The target was a DUF4325 domain-containing protein from Archaea.

Target sequence: MITCQSETILSLRAQVSSNLALRYSADDLFDYINNLNESRIVLDFSGIESITRSFAHQYILNKSKSNKQIVECDVPINIKPMFELVERQHSNQRREAIIAI

Starting antibody Fv, numbered sequentially along each chain: VH: EVQLVQSGAEVKKPGASVKVSCEASGYDLTSSFLNWVRQATGQGPEWMGWMNPKNGDTGYAQKFQGRVTLTGDTSISTAYMELSSLRSEDTAVYYCAREAIDYGFLSSPHLDLWGRGTLVTVSS VL: DIVMTQSPSILSASVGDRVTITCRASQTIDYRLAWYQQKPAEAPKLLIYKASTLQSGVPSRFSGSGSGTEFTLTISSLQPDDFGIYYCQQRLPSQMNFGQGTKVEIK

Structure prediction before any mutation:
Amino acid sequence: MITCQSETILSLRAQVSSNLALRYSADDLFDYINNLNESRIVLDFSGIESITRSFAHQYILNKSKSNKQIVECDVPINIKPMFELVERQHSNQRREAIIAI
Amino acid sequence: EVQLVQSGAEVKKPGASVKVSCEASGYDLTSSFLNWVRQATGQGPEWMGWMNPKNGDTGYAQKFQGRVTLTGDTSISTAYMELSSLRSEDTAVYYCAREAIDYGFLSSPHLDLWGRGTLVTVSS
Amino acid sequence: DIVMTQSPSILSASVGDRVTITCRASQTIDYRLAWYQQKPAEAPKLLIYKASTLQSGVPSRFSGSGSGTEFTLTISSLQPDDFGIYYCQQRLPSQMNFGQGTKVEIK
């Protein structure tokens, strides 16, 4: 288990749900985070059971726009692949947007 | 042309304080956190802390808590490290270093731009 | 505290050799490890972050691998410009400790 030593450790399960399903929930999470005083926020993924592509996509997008430095800890191994997939797709979309039509 | 320009070498007596400056050139100081790292001769680098230039927020390594103060002045694009109650074991090269921002999942901040270092010598 | 232990302390190799430097963390740090190169009288230079991601502008002969507690930096074909000291650094939010270093000497 990784020890998280930050002034703010935010439980993702407590803040959202053990099942990360809705885009809206990712928006609400980041509305809360962006209003915190701290510059560095630790998100604790302990107890997360499932994630949808919609939540993962919105999470990555909102993180890229946030002025907070966000560090994820205790991410379950069954959750990582969805984020890896979405990151690949997000990177491809960014590359396509750079190309002028 | 992107660089961190540090102040010159300092010689101090035990018990004194030192303040090292670090000027961001070619980029916006407020776009990322700034870290300070020191290195004694023949030793590995030692992380001292980070500072967010936008709002002055800081995080210090436990070893330096109470002796180090990290600050910034965005009007002149400059960060400062002040170390008080100097001892001979504080003799080292002091570096400022910029954190790179990782937008991806599982962020791992890393130090992608370093100043050339400032030698601080503490001797009787 | 998380202790970072590098091995070997000193490595002598010939130009063209494949060299491997190891870094071990006393506790799991997942993939949150960076590698730096430091030449005499210079600041460290970032080579690799997130254990295996190559920093822009770093030659492709450098690669990193590992996760958890065991990490390696590999130079596939050692060049004269590669001499120096290599440091690993763990990047957990609470501690950002460096290893003690591995000196690479070219014969």

All structures and binding effects described here were predicted by computation, and none was measured.

The first mutant, with aspartate in place of light-chain Ser94, had a neutral influence on predicted binding, so the starting design remained the incumbent. The serine had made no stable contact, and the aspartate only grazed target Gln5, Ser6 and Glu7, apparently too lightly to matter.

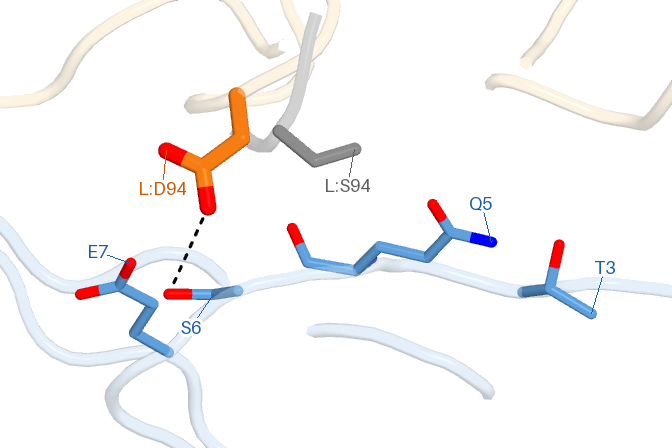
Aspartate in place of light-chain Ser94, with the old side chain gray, the new one orange, and target Thr3, Gln5, Ser6 and Glu7 blue. Dashes in these pictures mark polar contacts in a single prediction; only those that persist from model to model count as bonds in the text.

Leucine in place of heavy-chain Tyr103 seemed to do nothing for modelled binding and was dropped. The tyrosine had rested against target Ser64, whereas the leucine just brushed target Glu87, suggesting that the ring's contact was worth little.

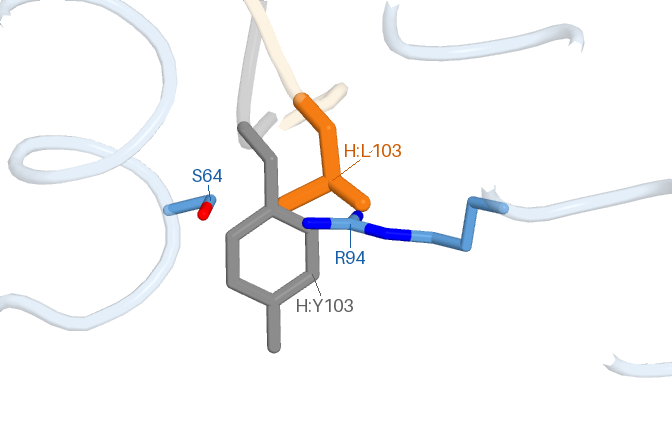
Leucine in place of heavy-chain Tyr103, with target Ser64 and Arg94.

A mutant with aspartate in place of heavy-chain Tyr103 and threonine in place of heavy-chain Phe105 was predicted to be strongly affinity-lowering. The phenylalanine had nestled among target Phe45, Tyr59, Glu72, Val75, Phe83 and Glu87, and the mutant could not be placed reliably. A small polar threonine probably filled that partly hydrophobic pocket poorly, though the aspartate may have contributed.

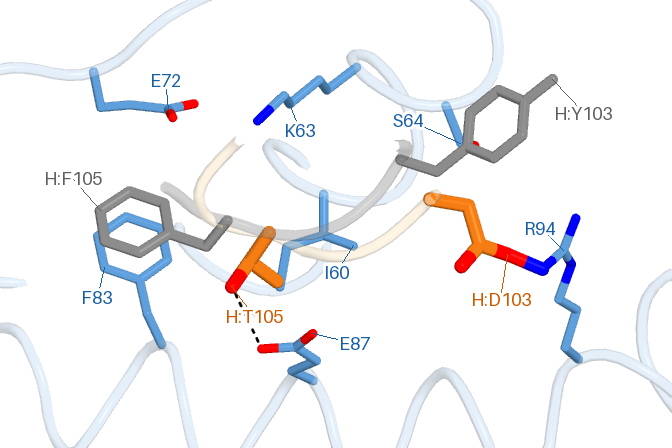
Aspartate and threonine at heavy-chain 103 and 105, with target Lys63, Ser64, Phe83 and Glu87.

Glutamate in place of heavy-chain Phe33, with phenylalanine in place of heavy-chain Tyr103, disfavored predicted binding. Phe33 had lain against target Ser39, Arg40 and Gln69. No dependable binding geometry emerged, so lost aromatic packing there was only a plausible cause.

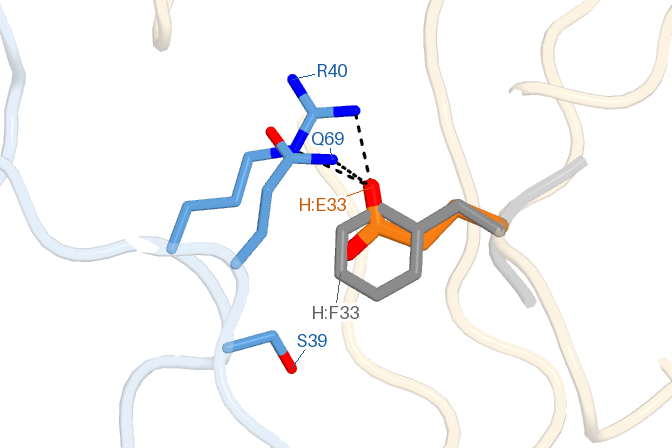
Glutamate in place of heavy-chain Phe33, with target Ser39, Arg40 and Gln69.

Arginine in place of heavy-chain Trp50, with tyrosine in place of heavy-chain Phe105, seemed to hurt modelled binding badly. The tryptophan had packed against target Ser39 and Arg40, where another arginine might be repelled, and the tyrosine added a hydroxyl to the pocket-filling ring. The structure was too uncertain to confirm either explanation.

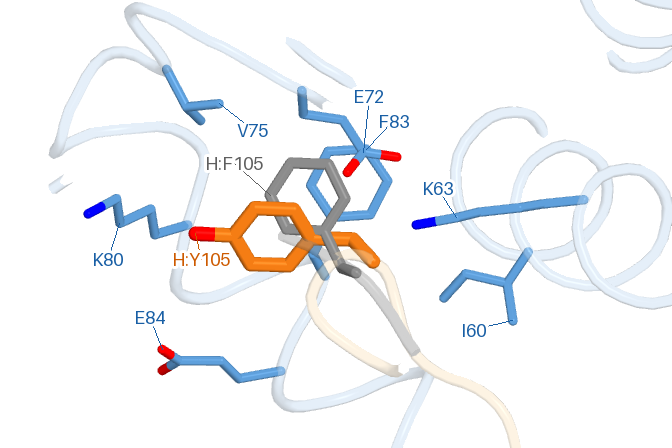
Tyrosine in place of heavy-chain Phe105, with target Val75, Lys80, Phe83 and Glu84.

The mutant with aspartate in place of heavy-chain Phe105 and tyrosine in place of heavy-chain Leu106 was computed to be sharply affinity-lowering. Its position on the target was unresolved. Burying a charge in the phenylalanine's pocket would likely be costly, and the backbone hydrogen bond from Leu106 to target Glu72 may also have suffered.

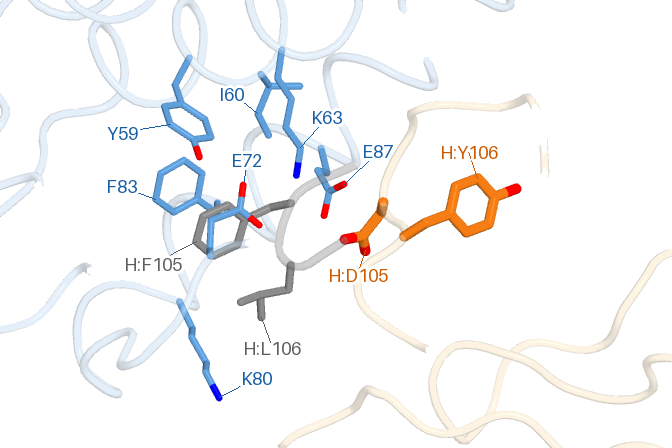
Aspartate and tyrosine at heavy-chain 105 and 106, overlaid on the earlier pose, with target Tyr59, Glu72, Phe83 and Glu87.

Arginine in place of heavy-chain Tyr103, with tyrosine in place of heavy-chain Phe105, had a neutral influence on predicted binding. The arginine skimmed target Ser64, Glu87 and Arg94. Tyr105 gave up much of the pocket, lying against target Lys80, Phe83 and Glu84 and hydrogen-bonding to Glu84. Heavy-chain Leu106 lost its bond to target Glu72, while heavy-chain Ile101 gained contact with target Gln69. Gains and losses may have cancelled.

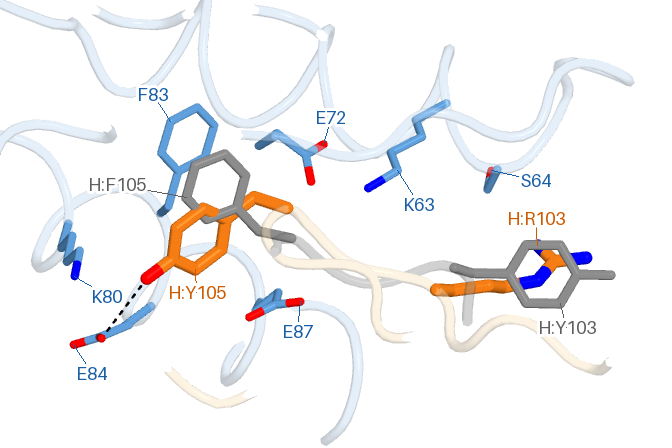
Arginine and tyrosine at heavy-chain 103 and 105, with target Ser64, Lys80, Phe83, Glu84 and Glu87.

Methionine in place of light-chain Thr28 seemed to leave computed binding unchanged. Both side chains leaned on target Met1, so the longer one apparently added little, although heavy-chain Ile101 again picked up target Gln69.

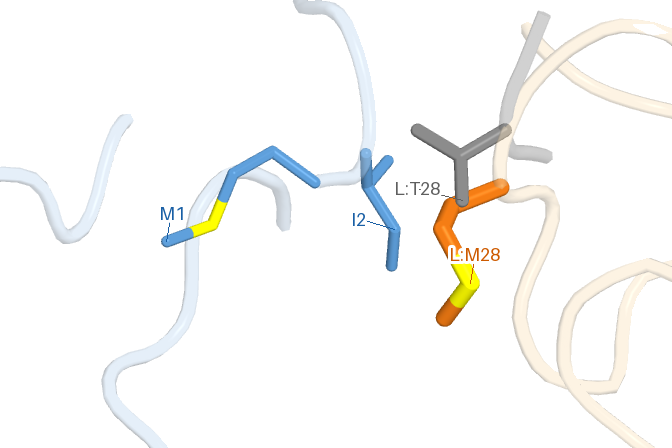
Methionine in place of light-chain Thr28, with target Met1 and Ile2.

The mutant with leucine in place of heavy-chain Ser107 was predicted to be affinity-lowering. The serine had hydrogen-bonded to target Lys63 and the backbone of target Ile70. A leucine side chain can make neither bond, a likely explanation, although no trustworthy complex emerged. The starting design was still the incumbent.

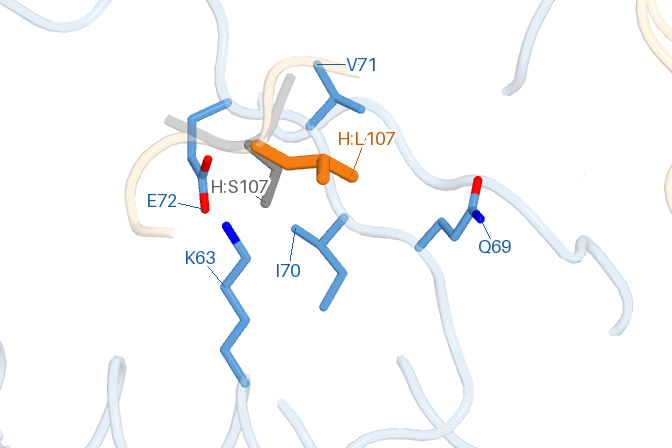
Leucine in place of heavy-chain Ser107, with target Lys63, Ile70, Val71 and Glu72.

Tyrosines in place of heavy-chain Ile101 and His110 favored predicted binding, and this mutant became the incumbent. Neither original residue had held a steady contact. Tyr101 packed against target Gln69 and hydrogen-bonded to the backbone of target Ile70, while Tyr110 stayed unengaged. That pointed to Tyr101, though the edits were not separated. Heavy-chain Ser107 lost its bond to target Lys63, and light-chain Leu92 its contact with target Ile2.

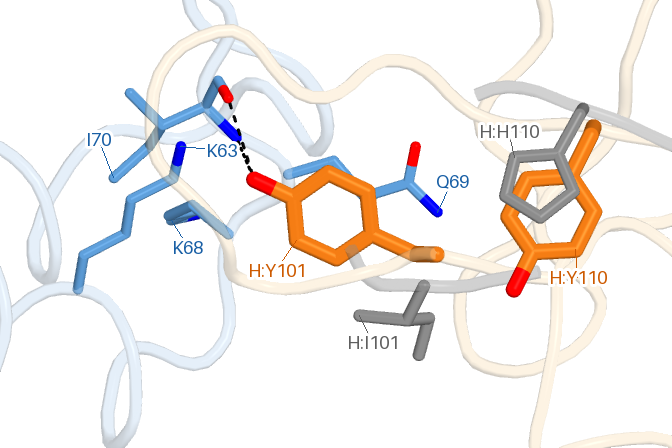
Tyrosines at heavy-chain 101 and 110, with target Lys63, Lys68, Gln69 and Ile70.

Tyrosine in place of heavy-chain Phe105, now alone, seemed to hurt modelled binding. It kept target Phe83 and bonded to Glu84, but surrendered packing with target Phe45, Tyr59, Ile60, Glu72 and Val75. Heavy-chain Leu106 also lost its hold on target Glu72 and Lys80, although heavy-chain Ser107 regained target Lys63. The hydroxyl probably drew the ring out of the pocket, a cost that the earlier arginine partner or the different background may have masked.

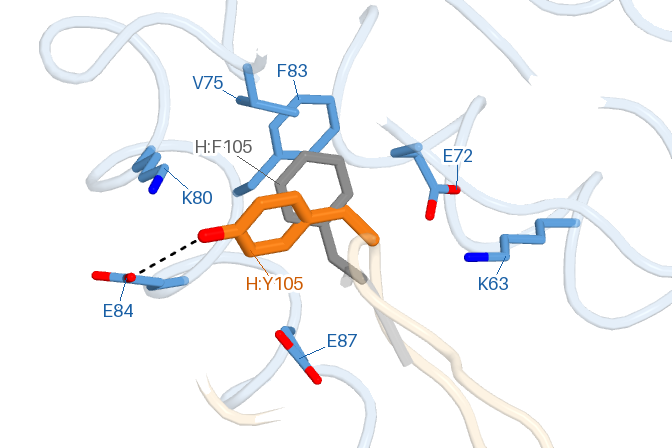
Tyrosine in place of heavy-chain Phe105, with target Glu72, Val75, Phe83 and Glu84.

A mutant with proline in place of heavy-chain Tyr101, glutamine in place of heavy-chain Pro109 and tyrosine in place of light-chain Arg91 was computed to be affinity-lowering and was also discarded. Gln109 packed against target Arg40, and Tyr91 removed a positive charge near it. But Pro101 lost the tyrosine's grip on target Gln69 and Ile70, and heavy-chain Asp57 lost its bond to the backbone of target Ser39. Those losses plausibly outweighed the gains.

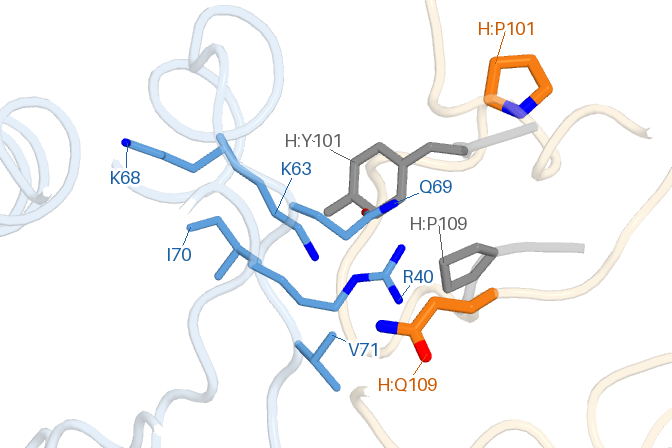
Proline and glutamine at heavy-chain 101 and 109, with target Arg40, Gln69 and Ile70.

Serine in place of heavy-chain Tyr103 favored predicted binding and was carried into the incumbent. Packing against target Ser64 gave way to glancing contact with Lys63 and Ser64, and heavy-chain Trp50 came off target Ser39. The contacts did not explain the gain, though a small residue may have let the loop settle more comfortably.

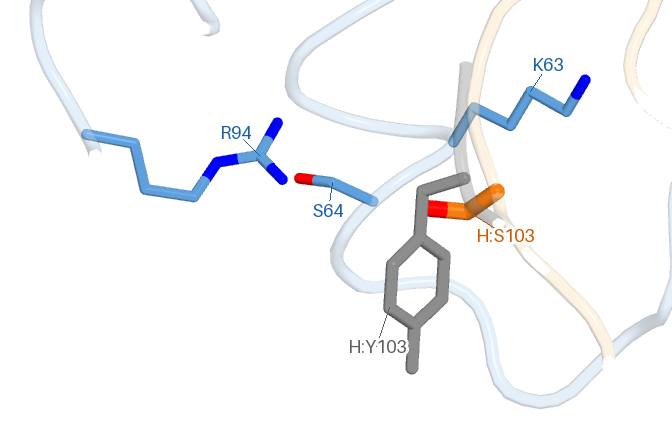
Serine in place of heavy-chain Tyr103, with target Lys63, Ser64 and Arg94.

Arginine in place of heavy-chain Asp57, valine in place of heavy-chain Ser108 and leucine in place of heavy-chain Pro109 together seemed to help modelled binding, and all joined the incumbent. Where Asp57 had hydrogen-bonded to target Ser39, Arg57 formed a salt bridge with target Glu38. Leu109 packed against target Arg40, which the proline had only grazed, and Val108, like the serine, made no lasting contact.

The antibody also shifted. Heavy-chain Trp50 gained target Glu7, heavy-chain Tyr101 packed against target Ile70, and heavy-chain Ser107 recovered target Lys63. Heavy-chain Phe33 and Asn55 let go of target Ser39, and Phe33 of target Gln69. No single edit could take the credit.

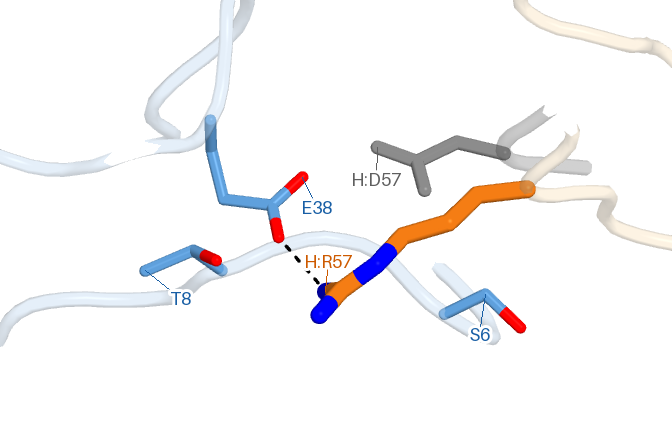
Arginine in place of heavy-chain Asp57, with the old binder overlaid on the new pose beside target Ser6, Thr8 and Glu38.

The mutant with asparagine in place of heavy-chain Trp50 and threonine in place of heavy-chain Gly59 was predicted to be affinity-preserving and was not kept. The tryptophan's packing against target Ser6 and Glu7 disappeared, and Asn50 only brushed target Arg40. Thr59 grazed target Ser6 and Glu7, where the glycine had grazed target Gln5. The large ring appeared dispensable in this setting.

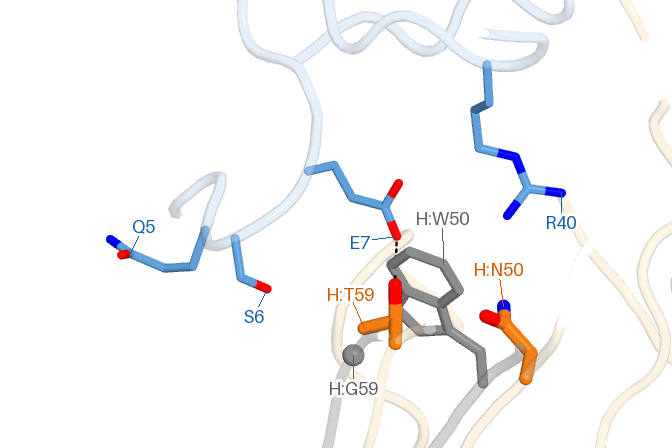
Asparagine and threonine at heavy-chain 50 and 59, with target Gln5, Ser6, Glu7 and Arg40.

The best design therefore carried heavy-chain Arg57, Tyr101, Ser103, Val108, Leu109 and Tyr110, with the light chain unchanged. It was predicted to bind far better than the starting antibody, through a confidently modelled interface.

Final sequence: VH: EVQLVQSGAEVKKPGASVKVSCEASGYDLTSSFLNWVRQATGQGPEWMGWMNPKNGRTGYAQKFQGRVTLTGDTSISTAYMELSSLRSEDTAVYYCAREAYDSGFLSVLYLDLWGRGTLVTVSS VL: DIVMTQSPSILSASVGDRVTITCRASQTIDYRLAWYQQKPAEAPKLLIYKASTLQSGVPSRFSGSGSGTEFTLTISSLQPDDFGIYYCQQRLPSQMNFGQGTKVEIK

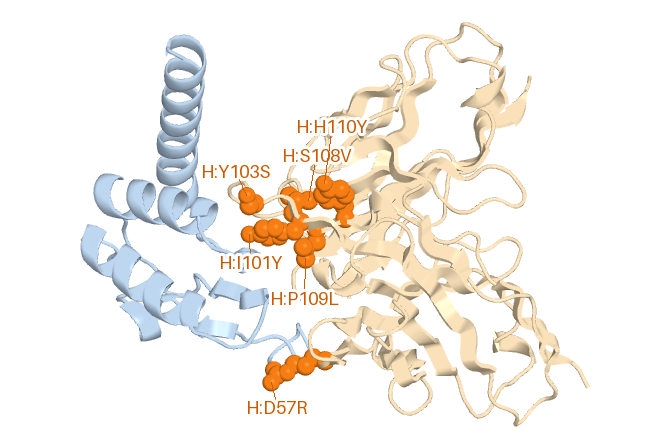
The final complex, with the target pale blue, the binder pale orange and the edited side chains as orange spheres.

The predictions favored an interface built around the third heavy-chain binding loop. There they preferred phenylalanine at 105 for the pocket around target Phe45, Tyr59, Val75 and Phe83, a small hydrogen-bonding residue at 107 for target Lys63 and Ile70, and serine over tyrosine at 103. Within combined edits, they favored heavy-chain tyrosine at 101 against target Gln69 and Ile70, arginine at 57 opposite target Glu38, and leucine at 109 against target Arg40. Heavy-chain Phe33 also packed against that arginine, and untested salt bridges joined heavy-chain Glu99 to it and light-chain Asp30 to target Lys80.

The predictions argued against polar or charged replacements at heavy-chain 105, where even tyrosine was at best neutral, and against leucine at heavy-chain 107. Less certainly, they disfavored heavy-chain glutamate at 33, arginine at 50 and proline at 101.